# Designing a nanobody against ribosomal protein bS6

The target is small ribosomal subunit protein bS6.

Target sequence: MTKYEIMFILSTHLTDEEKKESVAKVEDILAKAGAQEISTEIMGERKLAYPIKKKENGYYVLTNFVIDGTKLIDVETKLNITESLLKYMIVKNEK

Starting nanobody, numbered sequentially along the chain: QVQLQESGGGLVQAGGSLRLTCALSERLSSYNSLGWFRQPPGKEREFVASLIEKLDFTHYTDSVKGRFTISRDNAENTLYLQMNSLKTEDTAVYYCAATRSLRPRSPGSYIYWGQGTQVTVSS

Modelled complex:
């Protein structure tokens, strides 16, 4: 079990409820793949350096979790088809 | 092991500008988060600004928003901090730092540090 971080970007056009649902969806994808110690921090709205899907602003969320690294492919597969995500990045926490 | 070297500090009058430069001995893309921190006289090191290149994410402490700009030049392996509208409160030793973490504000997440460059803002 290894510590990981995911930062993901949602559209600022989503309602507060839709943003909450999208965060819960990401957390559910992680949990169903066996992730533990899931902890989410809202980073907030930021201007994108260039548009993603014609959006100029993004809503950034950082989630920490612990998972068996062999399950990350399953997580990424489900994240890639999650329409509310503009972009995401998963990294191993090496600290 | 990566080496980080700051330059561009100095003495400047309030309202003035400075551009800090941080040269890395490795490619910037080897790290997920790059940042600037500062240590004011008699205080602990504090967060100033950071970026996560792959996400085009930048973050600033509230006291510098709109005045400071973090940027990079990947071809020169260089991180910058453009400091405008300087205030006496910006007086500090400024450090650049690098990490593989996505936590942009936490100094404990940064592993590699430069030696610092003094910025002194006079009234």
């Amino acid at each position: 079990m290894t510590k990981y971080e995911i930062m993901f970007i949602l559209s600022t056009h989503l309602t507060d409820e839709e943003k909450k649902e999208s965060v819960a969806k990401v957390e559910d994808i992680l949990a169903k793949a066996g992730a533990q110690e899931i902890s989410t921090e809202i980073m907030g709205e930021r201007k994108l350096a260039y548009p993603i899907k014609k959006k100029e602003n993004g809503y950034y969320v950082l989630t920490n979790f612990v998972i068996d690294g062999t399950k990350l492919i399953d997580v990424e597969t489900k994240l890639n088809i999650t329409e509310s995500l503009l972009k995401y990045m998963i990294v191993k926490n090496e600290k | 092991q990566v080496q980080l070297q700051e330059s561009g500090g100095g003495l400047v009058q309030a309202g003035g500008s400075l551009r800090l430069t941080c040269a890395l001995s490795e490619r910037l893309s080897s790290y997920n988060s790059l940042g600037w921190f500062r240590q004011p006289p008699g205080k602990e090191r504090e967060f100033v600004a950071s970026l996560i290149e792959k996400l085009d994410f930048t973050h600033y402490t509230d006291s510098v928003k709109g005045r400071f700009t973090i940027s990079r030049d990947n071809a020169e392996n260089t991180l910058y901090l453009q400091m405008n509208s300087l205030k006496t409160e910006d007086t500090a030793v400024y450090y650049c730092a690098a990490t593989r973490s996505l936590r942009p504000r936490s100094p404990g997440s940064y592993i590699y540090w430069g030696q610092g460059t003094q910025v002194t803002v006079s009234s």

Every structure and binding effect here is a computed prediction, and none is an experimental finding.

## 1. D56G

If D56G is introduced into the binder, predicted binding improves greatly. The aspartate, in CDR2, simply rests against target A49. Glycine instead hydrogen bonds backbone to backbone with A49, and its main chain also bonds to target Y50 and Y60. Nearby, binder E53 and K54 gain backbone bonds to Y50, and L55 reaches target I9. Removing the side chain probably lets the loop settle closer. This variant becomes the incumbent, the design to beat.

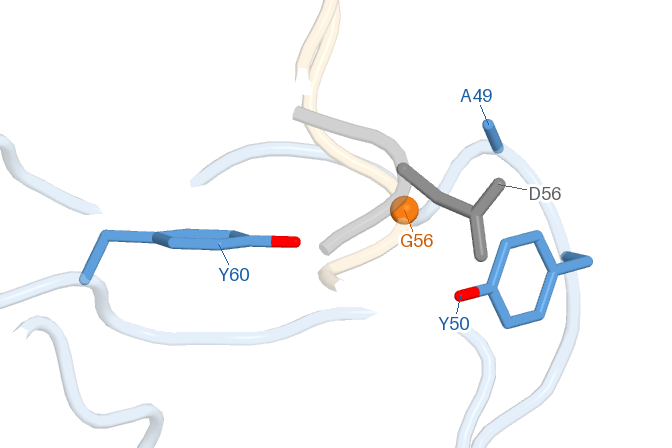
D56G beside target A49, Y50 and Y60, with the old side chain gray, the new one orange and target residues blue. Dashes in these pictures mark polar contacts in a single prediction; the text follows the consensus of the predictions, so the two can differ.

## 2. L55S

For L55S, predicted binding is far lower. In the incumbent, this CDR2 leucine nestles among target M7, I9, K87 and M89, with its backbone bonded to Y60. With serine, the complex cannot be modelled reliably. A small polar group presumably leaves this largely greasy patch unfilled, and leucine stays.

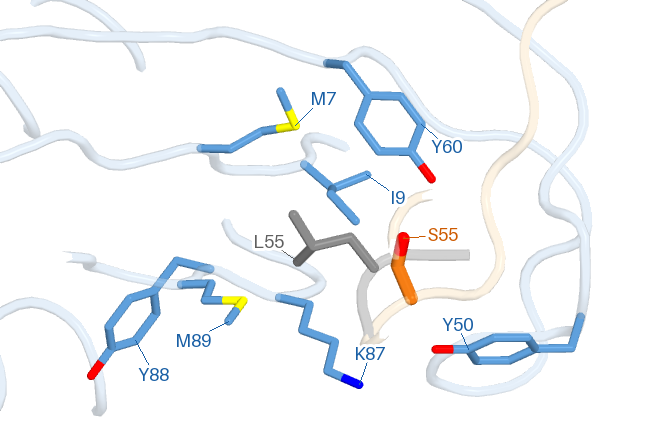
L55S laid onto the earlier design's pose, with target M7, I9, K87 and M89.

## 3. I52V and E53I

The I52V/E53I variant's engagement with the target likely fades sharply. Valine keeps the CDR2 isoleucine's contact with target M7, but I53 loses the glutamate's backbone bond to target Y50. The backbone bonds from binder K54 to Y50 and from G56 to target Y60 also go, as does L102's contact with target M89. Binder R103 gains a backbone bond to target E5. The pattern suggests a displaced CDR2, though neither substitution can be singled out. Both are dropped.

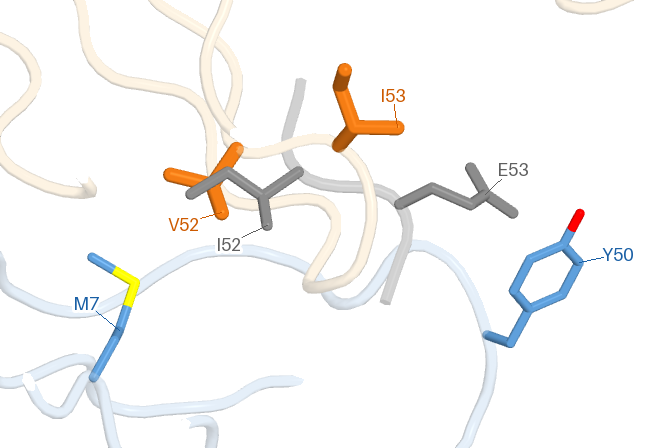
I52V and E53I with target M7 and Y50.

## 4. G56D and S101L

Introduced into the binder, G56D and S101L give a predicted affinity that is severely compromised, with no dependable binding geometry. The first undoes the glycine that brought CDR2 against target A49, Y50 and Y60. The second removes a CDR3 hydroxyl suited to hydrogen bonding with target E5. Aspartate at 56 has already fared worse than glycine, but the serine's share is unresolved. The incumbent stands.

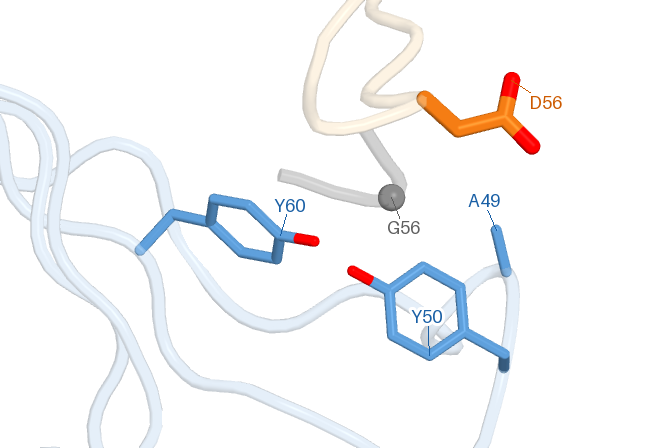
G56D with target A49, Y50 and Y60.

## 5. F57M

If F57M is introduced, binding is expected to weaken greatly. The CDR2 phenylalanine lies against target M43, R46 and Y60, where a flat ring can meet a sulfur, a guanidinium group and another ring. Methionine is hydrophobic too, yet yields no credible complex. Since this substitution comes alone, I infer that the ring's shape or aromatic character matters. F57 stays.

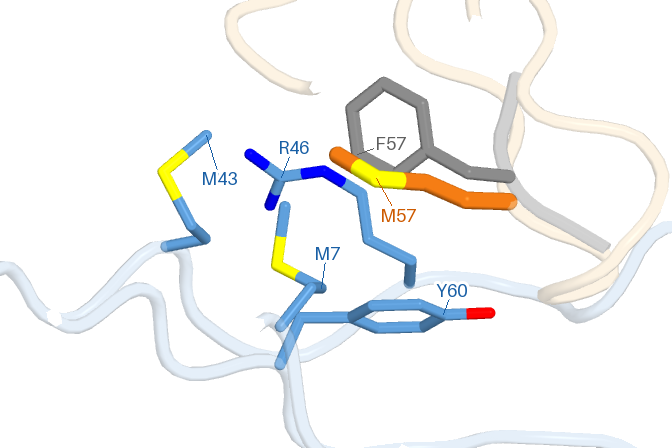
F57M with target M7, M43, R46 and Y60.

## 6. N32S and R100H

For N32S with R100H, predicted binding is steady. The CDR1 asparagine leans on target M89, whereas serine only brushes M89 and V91. In CDR3, arginine and histidine alike merely graze target V91, and binder L102 picks up target I6. Both positions appear peripheral, and the incumbent is retained.

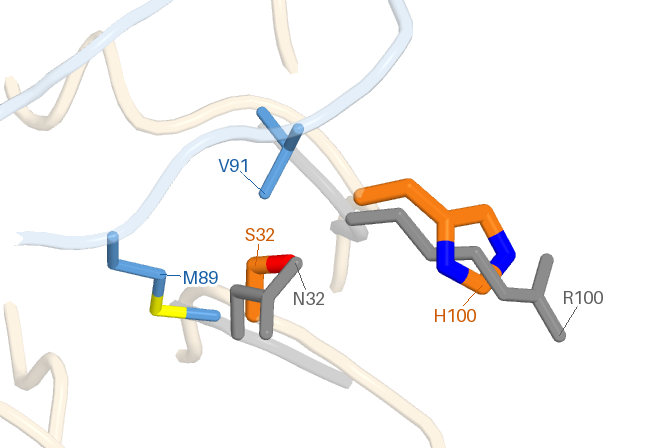
N32S and R100H with target M89 and V91.

## 7. K54R and F57W

The K54R/F57W variant's engagement with the target likely falls away steeply, and its placement is uncertain. Binder K54 normally lies along target M89 and makes backbone bonds to Y50 and K87, while F57 covers target M43, R46 and Y60. These substitutions preserve charge and aromaticity but add bulk, so crowding at either site is plausible. Neither is kept.

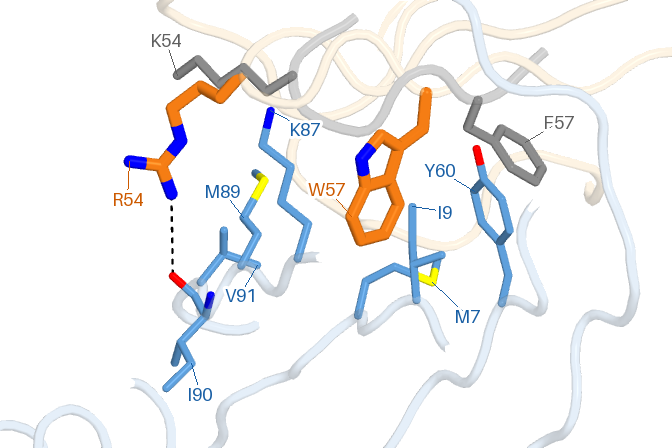
K54R and F57W with target M7, I9, Y60, K87 and M89.

## 8. K54N and F57L

Introduced together, K54N and F57L give a much poorer predicted affinity and no trustworthy model of the complex. Asparagine shortens the aliphatic stem that meets target M89, and leucine takes the ring away from target M43, R46 and Y60. Given the methionine result at 57, losing the ring could be enough, so we learn little about asparagine. The incumbent holds.

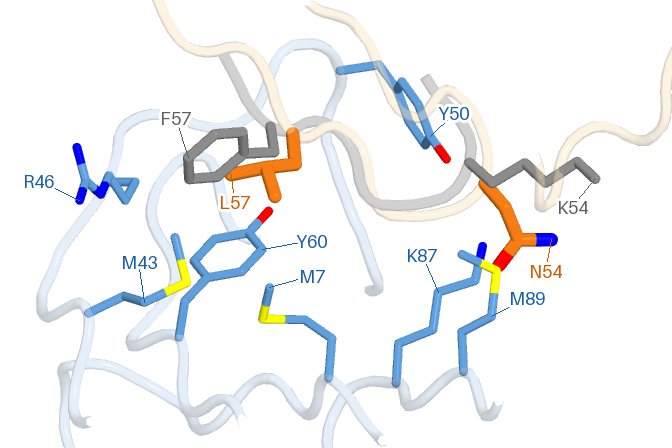
K54N and F57L with target M43, R46, Y50, Y60, K87 and M89.

## 9. L55Y and G56Y

If L55Y and G56Y are introduced, predicted binding weakens drastically, with no convincing fit to the target. One tyrosine must occupy the leucine's place among target M7, I9, K87 and M89, and the other sits where glycine brings the backbone close to target A49. Adjacent large rings probably overfill this stretch, and the pair is set aside.

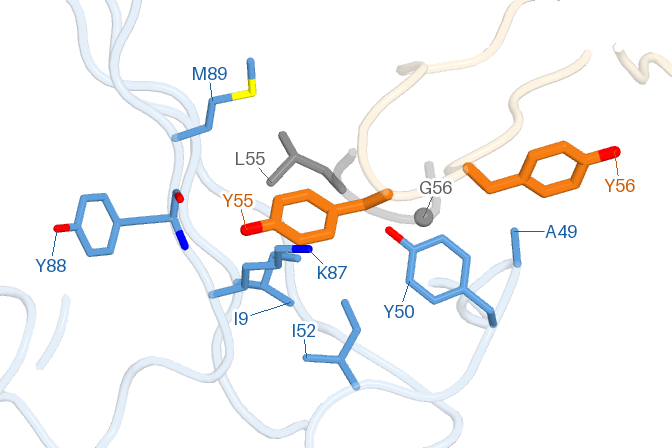
L55Y and G56Y laid onto the earlier design's pose, with target I9, A49, Y50, K87 and M89.

## 10. L55M and I111D

For L55M with I111D, predicted binding is higher. Methionine preserves the leucine's contacts with target M7, I9, K87, M89 and Y60, and its longer, flexible chain also reaches Y88. In CDR3, I111 has no consistent partner, whereas aspartate forms a salt bridge with target K95. Either gain could explain the result, and both substitutions enter the new incumbent.

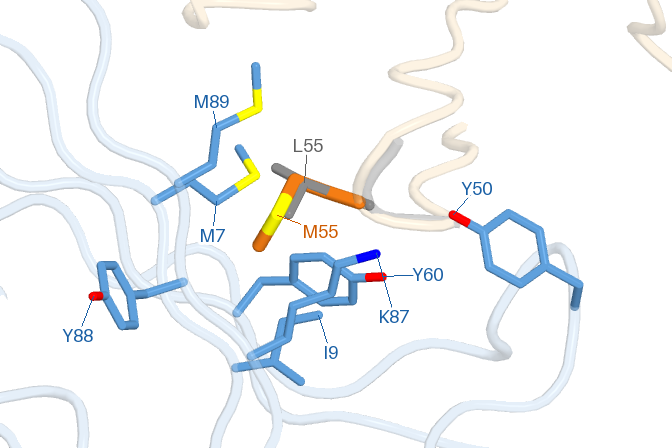
L55M with target M7, I9, Y60, K87, Y88 and M89.

## 11. S106D and S109A

The S106D/S109A variant's engagement with the target likely intensifies. Position 106 in CDR3 makes no lasting contact as either serine or aspartate, and A109 actually gives up the serine's backbone bond to target K95. The contacts do not explain the gain, though loop conformation or overall charge might contribute. Both substitutions are carried forward.

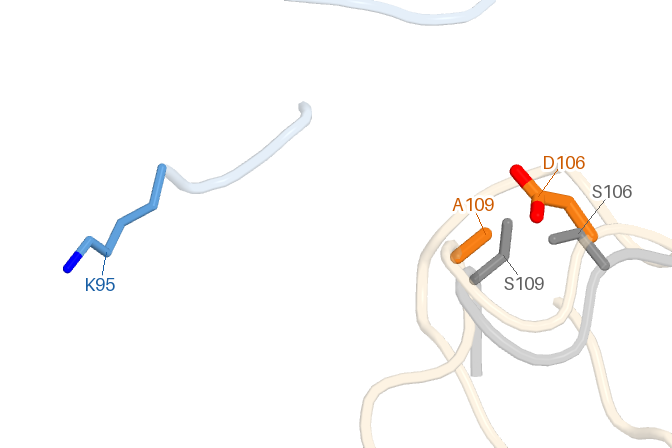
S106D and S109A with target K95.

## 12. I52V and R103V

Introduced into the binder, I52V and R103V give a predicted affinity that is compromised. Binder R103 forms a salt bridge with target E5 and lies against L62, and valine trades these for target M7. Binder V52 slips off M7, while F57 gains it. Binder S101 also loses its bond to E5, and P104 leaves target M43. CDR3 may have lost a charged anchor, although I52V could share the blame. Neither is adopted.

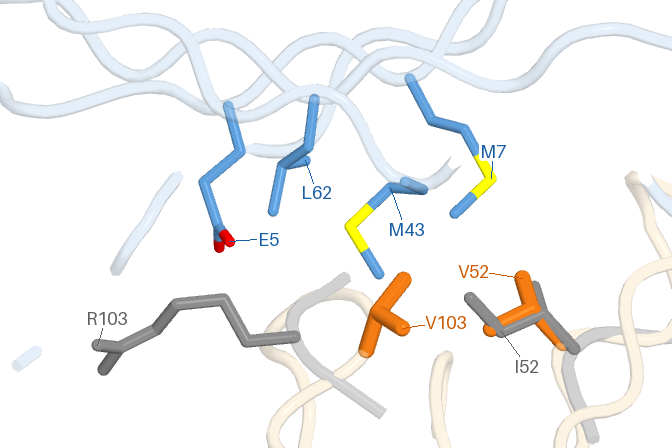
I52V and R103V with target E5, M7, M43 and L62.

## 13. G56I and L102M

If G56I and L102M are introduced, binding is predicted to weaken. Isoleucine touches target L48, A49, Y50 and I52 and keeps the backbone bond to Y60, but forfeits the main-chain pairing with A49. Binder K54 also loses its backbone bonds to target Y50 and K87. In CDR3, methionine retains the leucine's contacts with target E5, M7, M89 and V91, and adds I6. I suspect the extra hydrophobic contact cannot repay the lost hydrogen bonds. The incumbent stays.

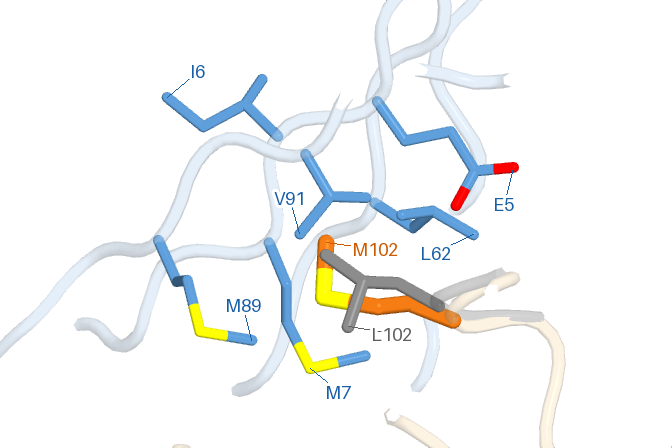
L102M with target E5, I6, M7, M89 and V91.

## 14. M55F and L102R

For M55F with L102R, predicted binding is much lower, and no reliable arrangement emerges. Binder M55 and L102 both touch target M7 and M89. Phenylalanine puts a rigid ring where a pliable chain reaches target I9 and Y88, while arginine brings charge to the nonpolar surface around target V91. Either could be disruptive, and both are discarded.

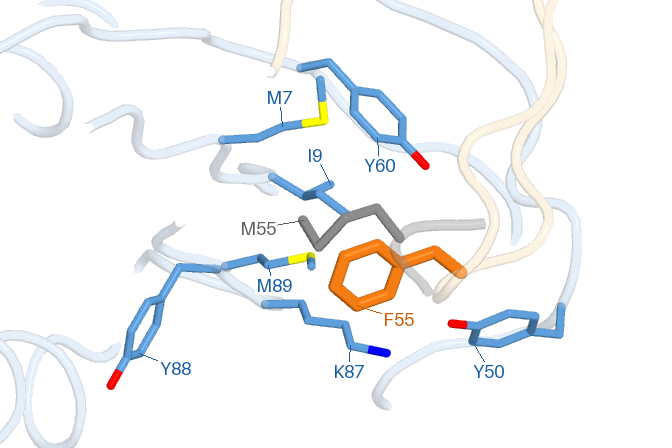
M55F laid onto the earlier design's pose, with target M7, I9, K87, Y88 and M89.

## 15. K54L and H59Q

The K54L/H59Q variant's engagement with the target likely fades. Leucine keeps the lysine's backbone bonds to target Y50 and K87 and its contact with M89. Binder H59, in CDR2, lies against target R46 and hydrogen bonds to it, but glutamine only skims R46 and M43. Binder R105 also loses its salt bridge to target E41, while F57 gains target M7. This points toward H59Q without isolating it, and the incumbent remains.

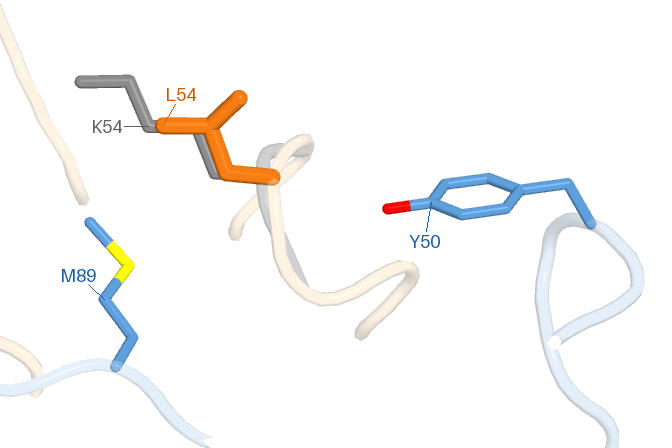
K54L with target Y50 and M89.

## 16. R100I

Introduced into the binder, R100I gives a predicted affinity that is conserved. Arginine makes only glancing contact with target V91, and isoleucine is similarly marginal against V91 and K92. Together with the earlier histidine, this suggests that position 100 contributes little. Arginine is retained.

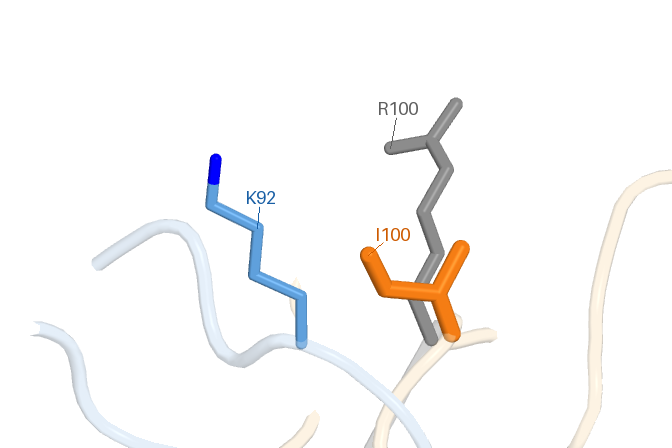
R100I with target K92.

## 17. S101E and R105H

If S101E and R105H are introduced, predicted binding stays about the same. Glutamate replaces the serine's hydrogen bond to target E5 with a like-charge encounter, but forms a salt bridge with target K95. Histidine exchanges the arginine's salt bridge to target E41 for a hydrogen bond, touches target M43 and removes a positive charge near target R46. These CDR3 gains and losses may cancel, and the incumbent is unchanged.

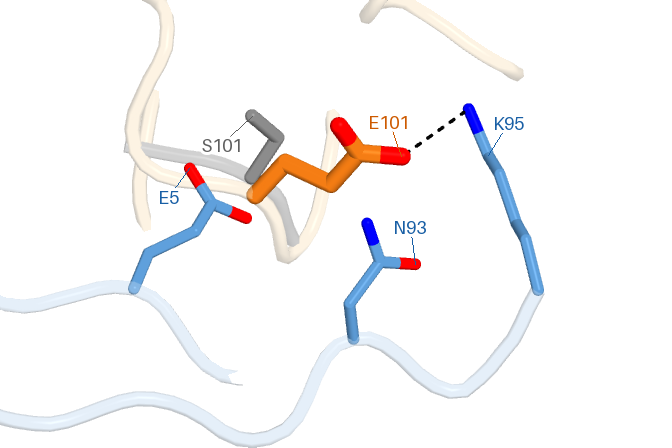
S101E with target E5, N93 and K95.

## 18. F57Q and L102V

For F57Q with L102V, predicted binding is far lower, leaving the binder's position unresolved. Glutamine removes the ring from target M43, R46 and Y60, and valine shortens the side chain that spans target M7, M89 and V91. The change at 57 may suffice, as methionine did, so valine's own effect is unknown. Both are rejected.

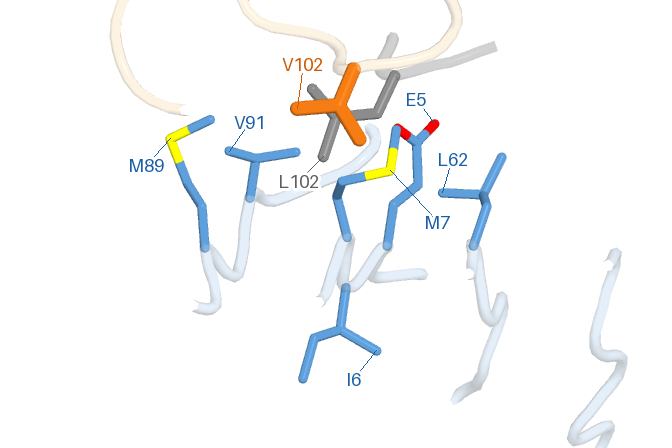
L102V with target E5, M7, M89 and V91.

## 19. S33T and T58Q

The S33T/T58Q variant's engagement with the target likely intensifies. Position 33 in CDR1 has no persistent contact with either side chain. In CDR2, threonine only just meets target R46, whereas the longer glutamine rests against target A49. That contact is the visible gain, though T33 could help indirectly. Both substitutions join the incumbent.

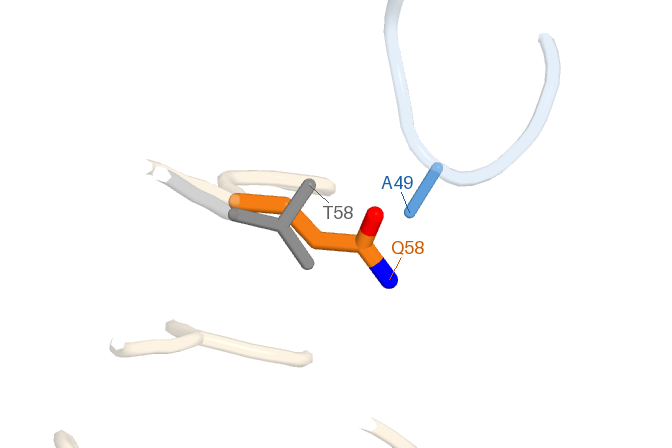
T58Q with target A49.

## What the predictions favor for bS6

The best design overall is variant 19: QVQLQESGGGLVQAGGSLRLTCALSERLSSYNTLGWFRQPPGKEREFVASLIEKMGFQHYTDSVKGRFTISRDNAENTLYLQMNSLKTEDTAVYYCAATRSLRPRDPGAYDYWGQGTQVTVSS

It carries S33T, L55M, D56G, T58Q, S106D, S109A and I111D. Its interface is confidently modelled, and its predicted binding is far better than that of the start.

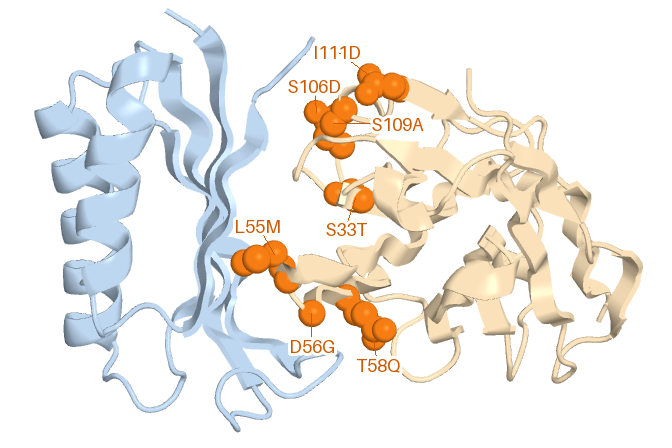
The final complex, with the target pale blue, the binder pale orange and side chains that differ from the start as orange spheres.

The predictions favor a close-fitting CDR2 above all. Glycine at 56 lets its backbone bond to target A49, Y50 and Y60, supported by the backbones of binder E53 and K54. Position 55 suits methionine or leucine against target M7, I9 and M89, and 57 wants phenylalanine against target M43, R46 and Y60. On evidence from paired substitutions, binder I52 by target M7, H59 by R46 and Q58 by A49 are also worth keeping.

In CDR3, the models favor hydrophobic L102 over target M89 and V91, with S101 and R103 as polar partners for target E5. Position 100 is tolerant. Binder D111 arrives with an improvement, but its salt bridge to target K95 is not among the final contacts.

The predictions argue against adding a side chain at 56, putting serine at 55 or replacing F57. Less certainly, they disfavor aromatic rings at 55, charge at 102 and losing the arginine at 103.